Side-chain substitutions in a minibinder against RimM

The starting design was a 75-residue helical minibinder that lay with its second and third helices against the strands and loops of the ribosome maturation factor RimM, from an unclassified Candidatus Rokubacteria organism. Every structure and binding outcome described here was computed rather than measured.

Target sequence: MNDRLVVIGEIARPHGLRGEMRVTPLTDHPERFERVTDCVLWDQARDTRERCRVTGARRQGAAVLLSLAGCETVEAASALVGRLVALPEAEALPLTPGRFYPWQLEGCRVLTDDGREVGRVTRIERSAAQDLWVVGDGARELLIPAVAEIVLEVDLAGGRVVIRPPDGLLDL

Starting binder: QRKFSLAELRREMVPAIRRAGMSSRAAAERWADYWAPIFRDLVRAIQRRPDMSPEQVRSLMDGFARTIVEAHRRQ

A model of the two together, with the target as the first chain:
């Protein structure tokens, strides 16, 4: 549970008098703060970790205004400034069905359904219709549409993705 | 650099799907509606590199059409 943390933000300062905090997002997907119900506050210098229940999150410009259970005064919020806001890796949620955070996929081996090694996922390119998974083998990059007809299996624990590529896709 | 509209891609995907083995026009049209925006986004992402020729786009589309027919048959 607590072996690896995914940092999604840093507490920058108190907001208001009732314990709300301004958080600087450290994730490509700050909209996910609004769906987070639990987080870990991480003091990286001391490696102390405290699990907290999220009672509210809202965006304000480029920042997130975060509320935590038991953090209801400016003094309590001030004590948390500088802490990292993180999620245990096992508790990170997909953004939508068939979509993943980049760190979930980064480094996964990509193989065809007949066992041909294609490369490793290096990043995700977001687009209007679907995500494109970028797969590299050190020489080139390939773009794999993240749809069920092409991506047959995702084994995050094993670090493996199986695809059935349309003819010509791997030759681009 | 040529951009392909969704309408152009859908118009070309239906016959490509049928040539790949899907006899039902109605089924080919439903699959084309689903896949055309996916294919469009892929082609546009590739365009950040040297352009694909229209022949290369058609060849890739035929490969996708075969994948589409195989997916249909597995249902």

On the binder's second helix, Trp35 rested against the target's Val147, Glu149 and Ile150, and Ile38 against its Gln130 and Pro145. The binder's Leu42, Ile46, Leu60 and Phe64 covered a largely nonpolar patch that included the target's Leu143, Pro166, Leu169 and Leu172. Binder Asp41 hydrogen-bonded to target Ser127, while binder Arg48 and Arg66 formed salt bridges with target Glu125 and Asp167, respectively. Each trial made substitutions in the running best, initially this design, and was compared with it.

Trial 1 changed Ile38 to Leu and Arg66 to Asn, and was predicted to be neutral. Leucine, an equally large hydrocarbon side chain, kept the contacts with the target's Gln130 and Pro145. Asparagine on the third helix gave up the salt bridge and only grazed target Asp167, which suggested that this charge pair was dispensable. Neither substitution was kept.

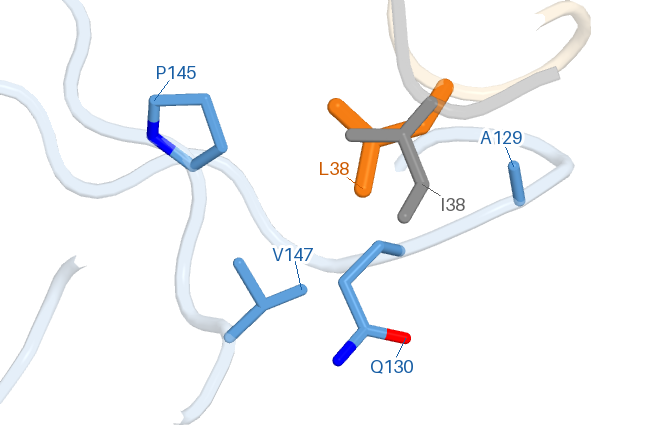
Ile38 to Leu near target Gln130 and Pro145, with the old side chain gray, the new one orange and target residues blue. Only one of the repeated predictions is pictured each time, with dashes for its possible hydrogen bonds; a bond that most other predictions lack is treated as absent in the text.

Trial 2 paired Gly63 to Ser with Thr67 to Phe, leaving predicted affinity about the same. Serine added a hydrogen bond to the backbone of target Asp167. Phenylalanine extended threonine's contact with target Pro166 to Glu149, Ile150 and Pro165. However, the binder's Trp35, Leu60 and Phe64 each lost some packing, perhaps offsetting the gains. The starting design stayed the running best.

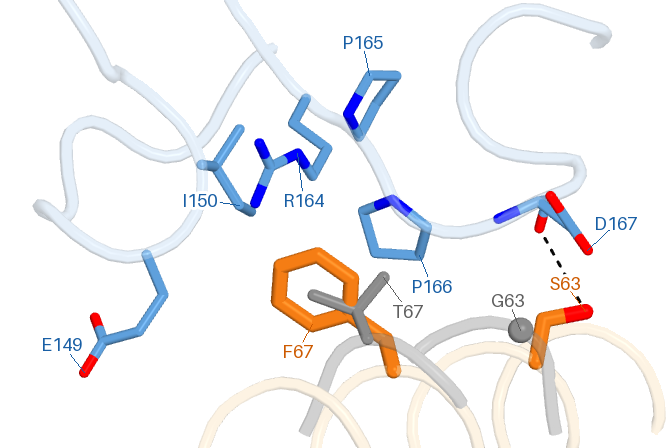
Thr67 to Phe and Gly63 to Ser, with target Glu149, Ile150, Pro165, Pro166 and Asp167.

In trial 3, Trp35 to Phe and Arg48 to Ala were predicted to weaken binding greatly. No reliable bound arrangement emerged, so the new contacts could not be read. The pair shrank the ring beside target Val147 and removed the charge that had paired with target Glu125. Either could have been responsible, and both were dropped.

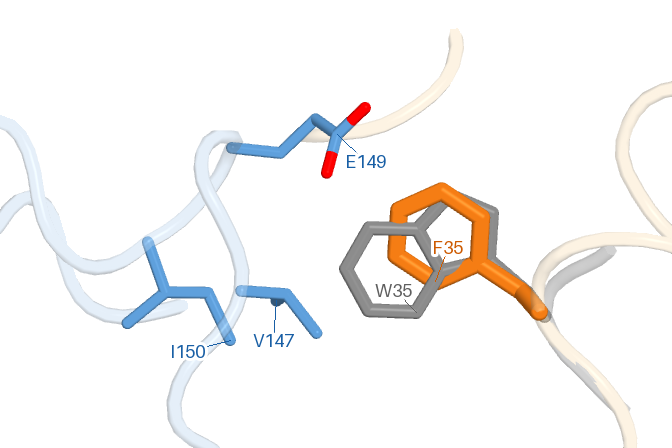
Trp35 to Phe, laid onto the earlier design's pose beside target Val147, Glu149 and Ile150.

Trial 4 changed only Tyr34 to Arg and was predicted to be beneficial. From the second helix, tyrosine had merely brushed the target's Val147 and Glu149. Arginine formed a salt bridge with Glu149, and a long, positively charged side chain probably suited that acidic residue better than a neutral ring did. This design became the running best.

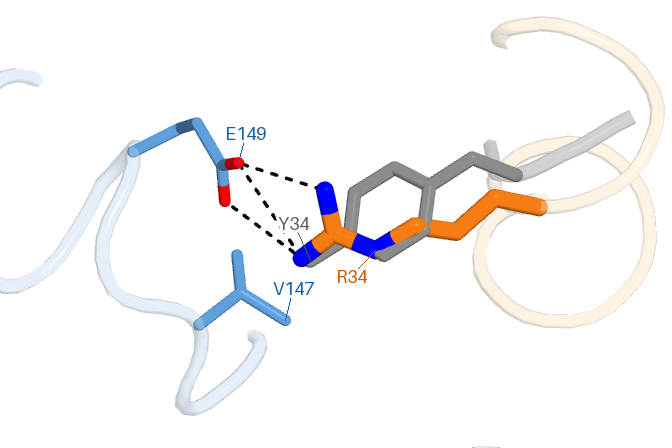
Tyr34 to Arg, with target Val147 and Glu149.

With Arg34 to Leu and Phe64 to Tyr in trial 5, predicted affinity fell sharply. The variant could not be placed on the target with confidence. Leucine could not sustain the salt bridge to target Glu149, and tyrosine added a hydroxyl to a ring that had sat among the target's Pro145, Pro166 and Leu169. Both were plausible costs, and the running best stood.

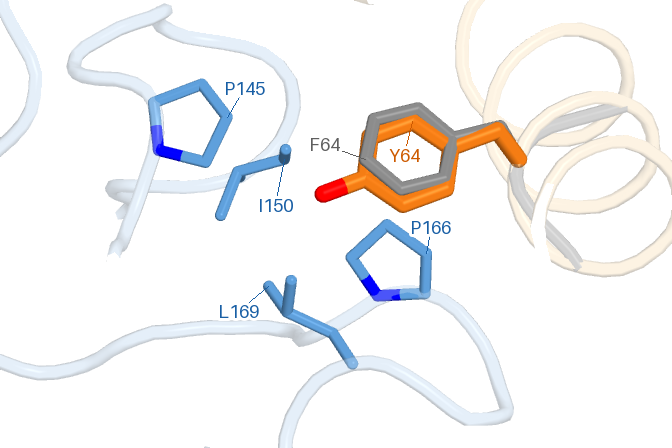
Phe64 to Tyr, laid onto the earlier design's pose among target Pro145, Ile150, Pro166 and Leu169.

Trial 6, Thr67 to His, was expected neither to help nor to hurt. Histidine retained the contact with target Pro166, reached Glu149 and Arg164, and hydrogen-bonded to the backbones of both. Meanwhile binder Leu60 lost target Leu169, and binder Phe64 lost target Pro145. As in trial 2, a ring at position 67 seemed to trade contacts with its neighbours. Threonine stayed.

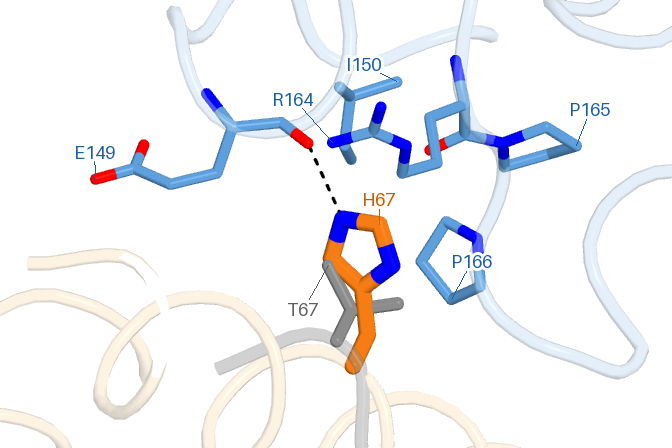
Thr67 to His, with target Glu149, Arg164 and Pro166.

Trial 7 combined Trp35 to Phe with Met52 to Phe and was predicted to strengthen binding greatly. The smaller ring at 35 kept the target's Val147 and Glu149 but left Ile150, which binder Phe64 picked up while losing Leu169. In the loop between the second and third helices, Met52 had grazed target Leu172, and Phe52 made no consistent contact. These shifts did not explain so large a gain. Both substitutions entered the running best, and the tolerance of Phe35 here made Arg48 to Ala the likelier problem in trial 3.

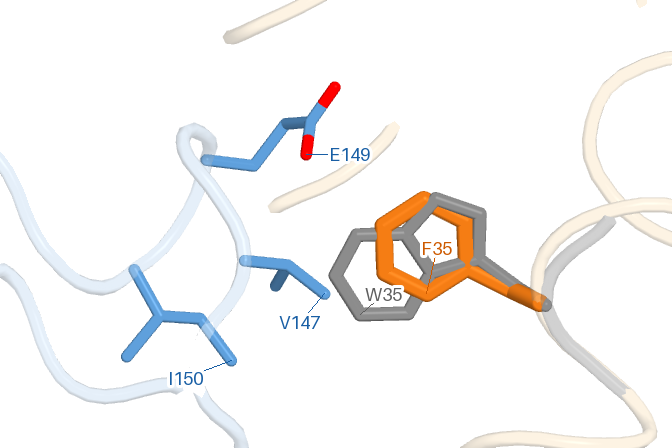
Trp35 to Phe, with target Val147, Glu149 and Ile150.

Trial 8 changed Trp31 to Arg, and predicted affinity fell. In the running best, this second-helix tryptophan had lain against target Glu149, whereas arginine found no lasting partner. Placing a positive charge near that glutamate was evidently not enough, and the broad ring probably supplied packing that a flexible side chain could not. Trp31 was retained.

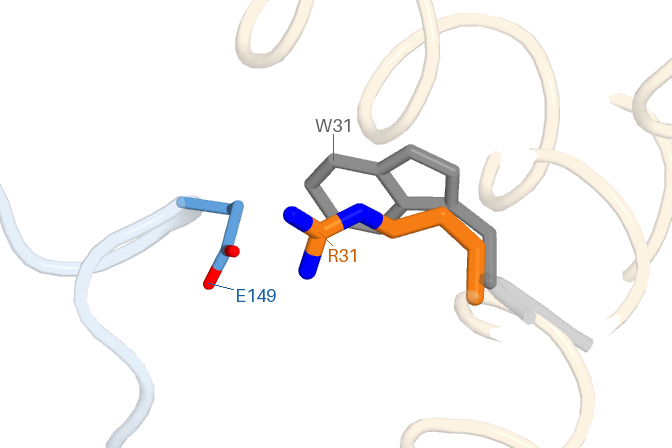
Trp31 to Arg, with target Glu149.

In trial 9, Ile38 to Lys and Leu60 to Gly were predicted to be strongly deleterious. Lysine gained hydrogen bonds with the target's Ala129 and Gln130 and touched Val147, but no longer covered Pro145. Glycine, which also tends to destabilize helices, abandoned the target's Gly168 and Leu169, and binder Leu42 lost Leu169 too. The new polar contacts apparently could not replace the nonpolar packing, and the pair was discarded.

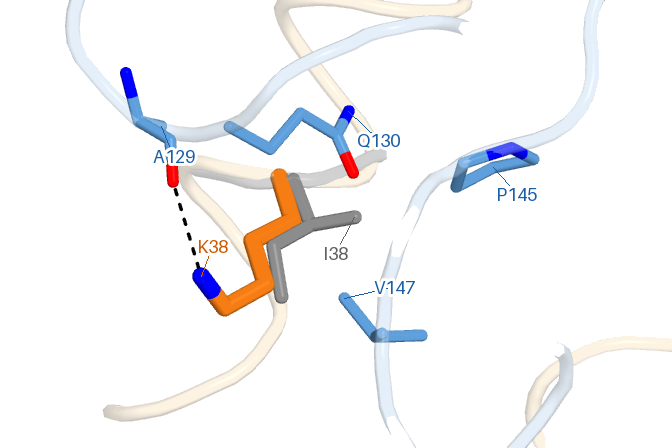
Ile38 to Lys, with target Ala129, Gln130, Pro145 and Val147.

Trial 10 changed Phe35 to Trp and Arg40 to His, with little effect on predicted affinity. Tryptophan reclaimed target Ile150 from binder Phe64, which returned to target Leu169. Neither residue at 40 engaged the target consistently. Either ring therefore seemed acceptable at 35, hinting that Phe52 had mattered in trial 7, though no variant isolated it. The running best kept Phe35 and Arg40.

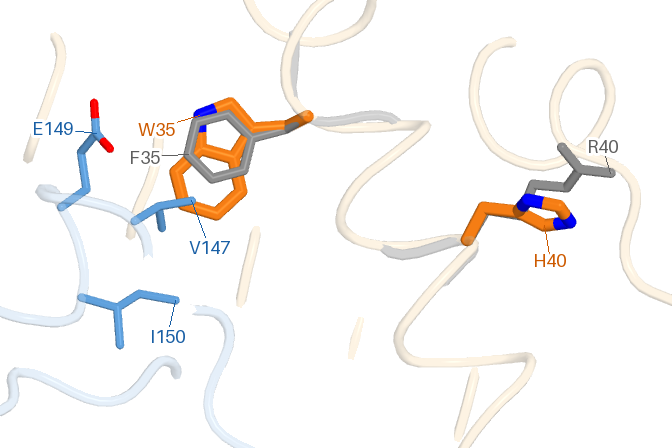
Phe35 to Trp and Arg40 to His, with target Val147, Glu149 and Ile150.

Ile38 to Ala and Arg66 to Lys, in trial 11, were expected to hurt. Alanine still touched target Gln130 but fell short of Pro145. Lysine preserved the salt bridge with target Asp167, though not arginine's packing against it. Since trial 1 had tolerated a greater loss at 66, the missing bulk at 38 was the likelier cause. Neither was carried forward.

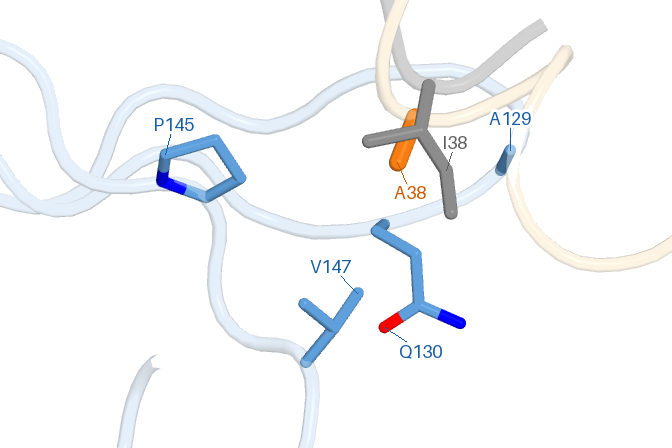
Ile38 to Ala, with target Gln130 and Pro145.

Trial 12 changed Gly63 to Arg alone, and predicted affinity fell steeply. Glycine had just skimmed the target's Pro166 and Asp167. Arginine pressed against Asp167 and Gly168 without forming a salt bridge, while binder Leu60 lost its packing on Gly168 and binder Arg66 its packing on Asp167. The third helix probably ran too close to this target loop for a long side chain, although serine had fitted. Gly63 remained.

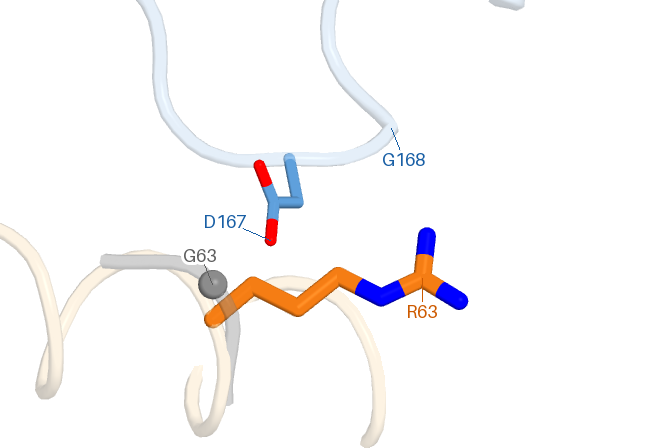
Gly63 to Arg, with target Asp167 and Gly168.

Trial 13 introduced Pro37 to Phe and Phe64 to Tyr, which were predicted to weaken binding considerably. The binder shifted on the target. Like the proline before it, Phe37 made only glancing contact around target Ala129. Tyr64 held the target's Ile150 and Pro166 but lost Pro145. Together with trial 5, this suggested that a hydroxyl suited that nonpolar site poorly, although Tyr64 was never tested alone. Both substitutions were dropped.

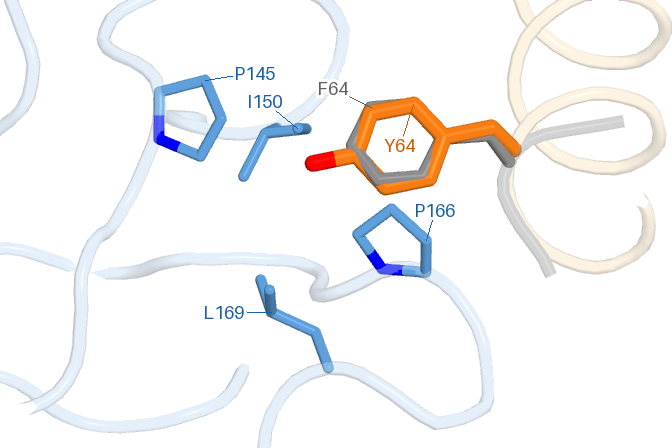
Phe64 to Tyr, with target Pro145, Ile150, Pro166 and Leu169.

For trial 14, Ile38 to Pro and Leu60 to Glu, the predicted effect was severely deleterious. No dependable model of the complex resulted. Proline could have distorted the second helix where it met target Pro145, and glutamate put a charge where leucine had covered target Gly168 and Leu169. Their effects could not be separated, and the running best was unchanged.

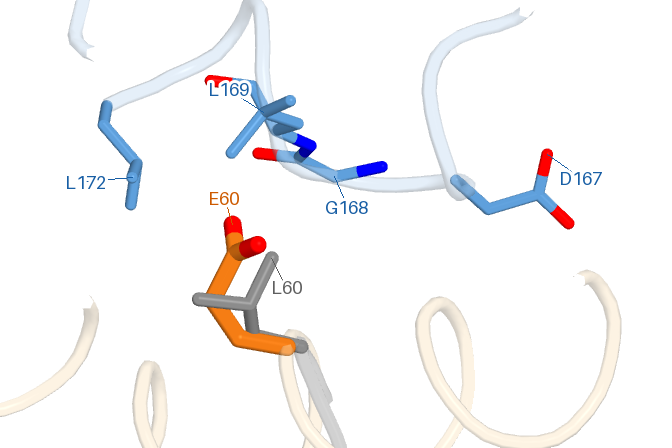
Leu60 to Glu, laid onto the earlier design's pose near target Asp167, Gly168, Leu169 and Leu172.

Trial 15 brought together Pro50 to Met and Glu70 to Arg, and predicted affinity rose. Proline in the binder's loop had made no regular contact, but methionine reached target Leu172, as did binder Phe52. Binder Arg49 regained a salt bridge with target Glu141. On the third helix, Glu70 had hardly touched target Arg164, and Arg70 lay against it despite their like charges. The added nonpolar cover on Leu172 was the more natural explanation. Both substitutions joined the running best.

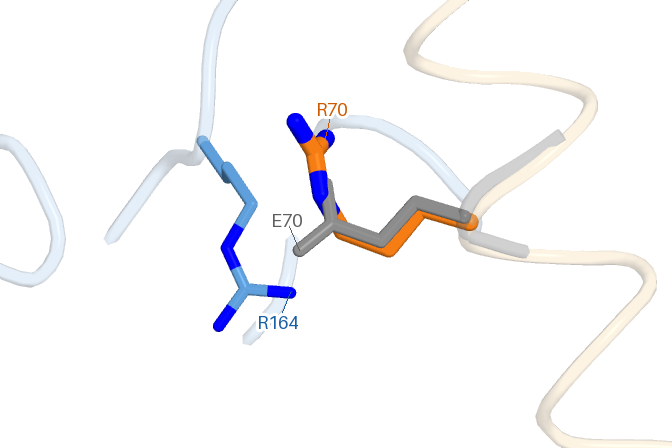
Glu70 to Arg, with target Arg164.

In trial 16, Phe52 to Met and Arg66 to His were predicted to be neutral. Methionine took over the contact with target Leu172, so either nonpolar residue seemed to serve in this version of the loop. Histidine lost target Asp167 altogether, again suggesting that this salt bridge contributed little. Phe52 and Arg66 stayed.

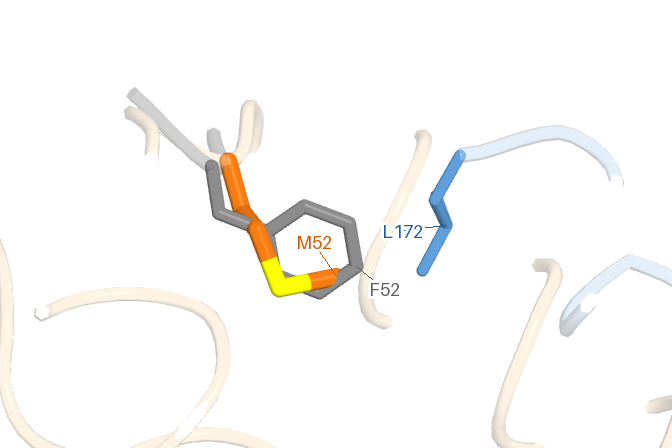
Phe52 to Met, with target Leu172.

Trial 17 reversed a charge with Arg70 to Asp, and predicted affinity held steady. Aspartate removed both the packing and the possible repulsion at target Arg164, without forming a salt bridge. This indifference at 70 pointed toward Met50 as the source of the gain in trial 15. The running best kept Arg70.

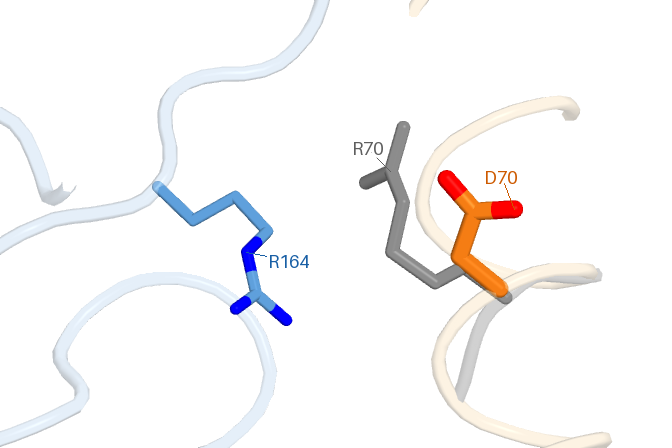
Arg70 to Asp, with target Arg164.

Trial 18 changed Gly63 to Asp and Thr67 to Gln, a pair expected to hurt badly. The binder moved, leaving Asp63 only lightly touching the target's Leu132 and Leu143. Position 67 left target Glu149 for Leu142, Leu172 and a hydrogen bond to the backbone of Leu143. Binder Met50 lost target Leu172, and binder Leu60 lost target Leu169. Aspartate may have been crowded or repelled near target Asp167, though glutamine could have contributed. Neither was kept.

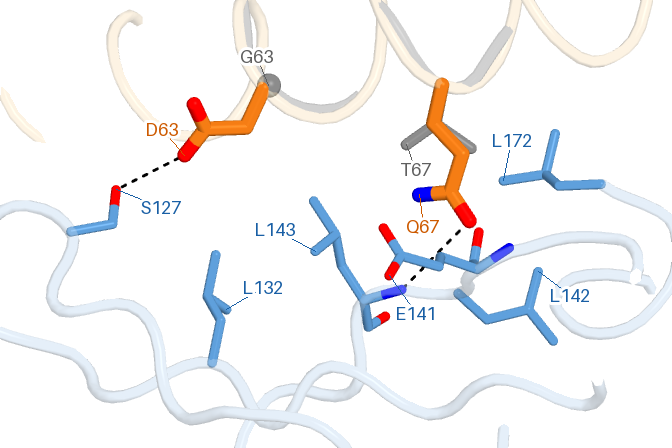
Thr67 to Gln and Gly63 to Asp, with the old binder laid onto the new pose near target Leu132, Leu142, Leu143 and Leu172.

The best design overall came from trial 15 and carried Tyr34 to Arg, Trp35 to Phe, Pro50 to Met, Met52 to Phe and Glu70 to Arg. Its interface was modelled with confidence, and it was predicted to bind far better than the starting design.

Final binder: QRKFSLAELRREMVPAIRRAGMSSRAAAERWADRFAPIFRDLVRAIQRRMDFSPEQVRSLMDGFARTIVRAHRRQ

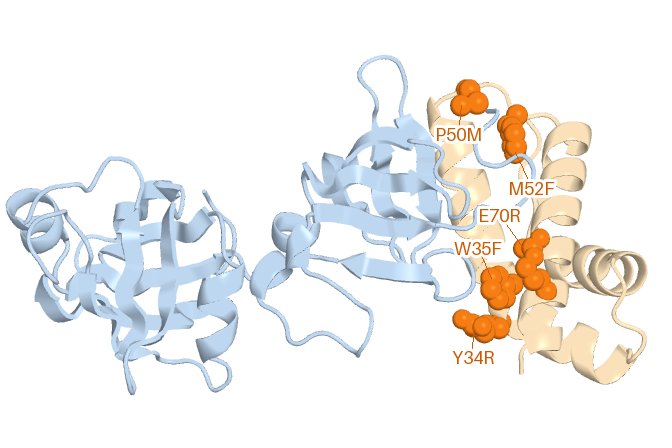
The whole final complex, with the target pale blue, the binder pale orange and side chains that differ from the start as orange spheres.

The predictions favored a nonpolar centre on the binder: Ile or Leu at 38 over target Pro145, Leu60 against target Gly168 and Leu169, and Phe64 among target Pro145, Ile150 and Pro166. Binder Leu42 and Ile46, never varied, continued that surface, and nonpolar loop residues at 50 and 52 covered target Leu172. Around target Glu149, the preferred binder residues were Trp31, Arg34 and an aromatic ring at 35. Keeping binder Arg48 opposite target Glu125 also looked prudent, while positions 66, 67 and 70 tolerated several kinds of side chain.

Binder position 63 appeared to need something small and uncharged, such as Gly or Ser. The predictions disfavored arginine there and at 31. On the less direct evidence of paired substitutions, they also argued against Ala, Lys or Pro at 38, Gly or Glu at 60, Asp at 63 and Tyr at 64.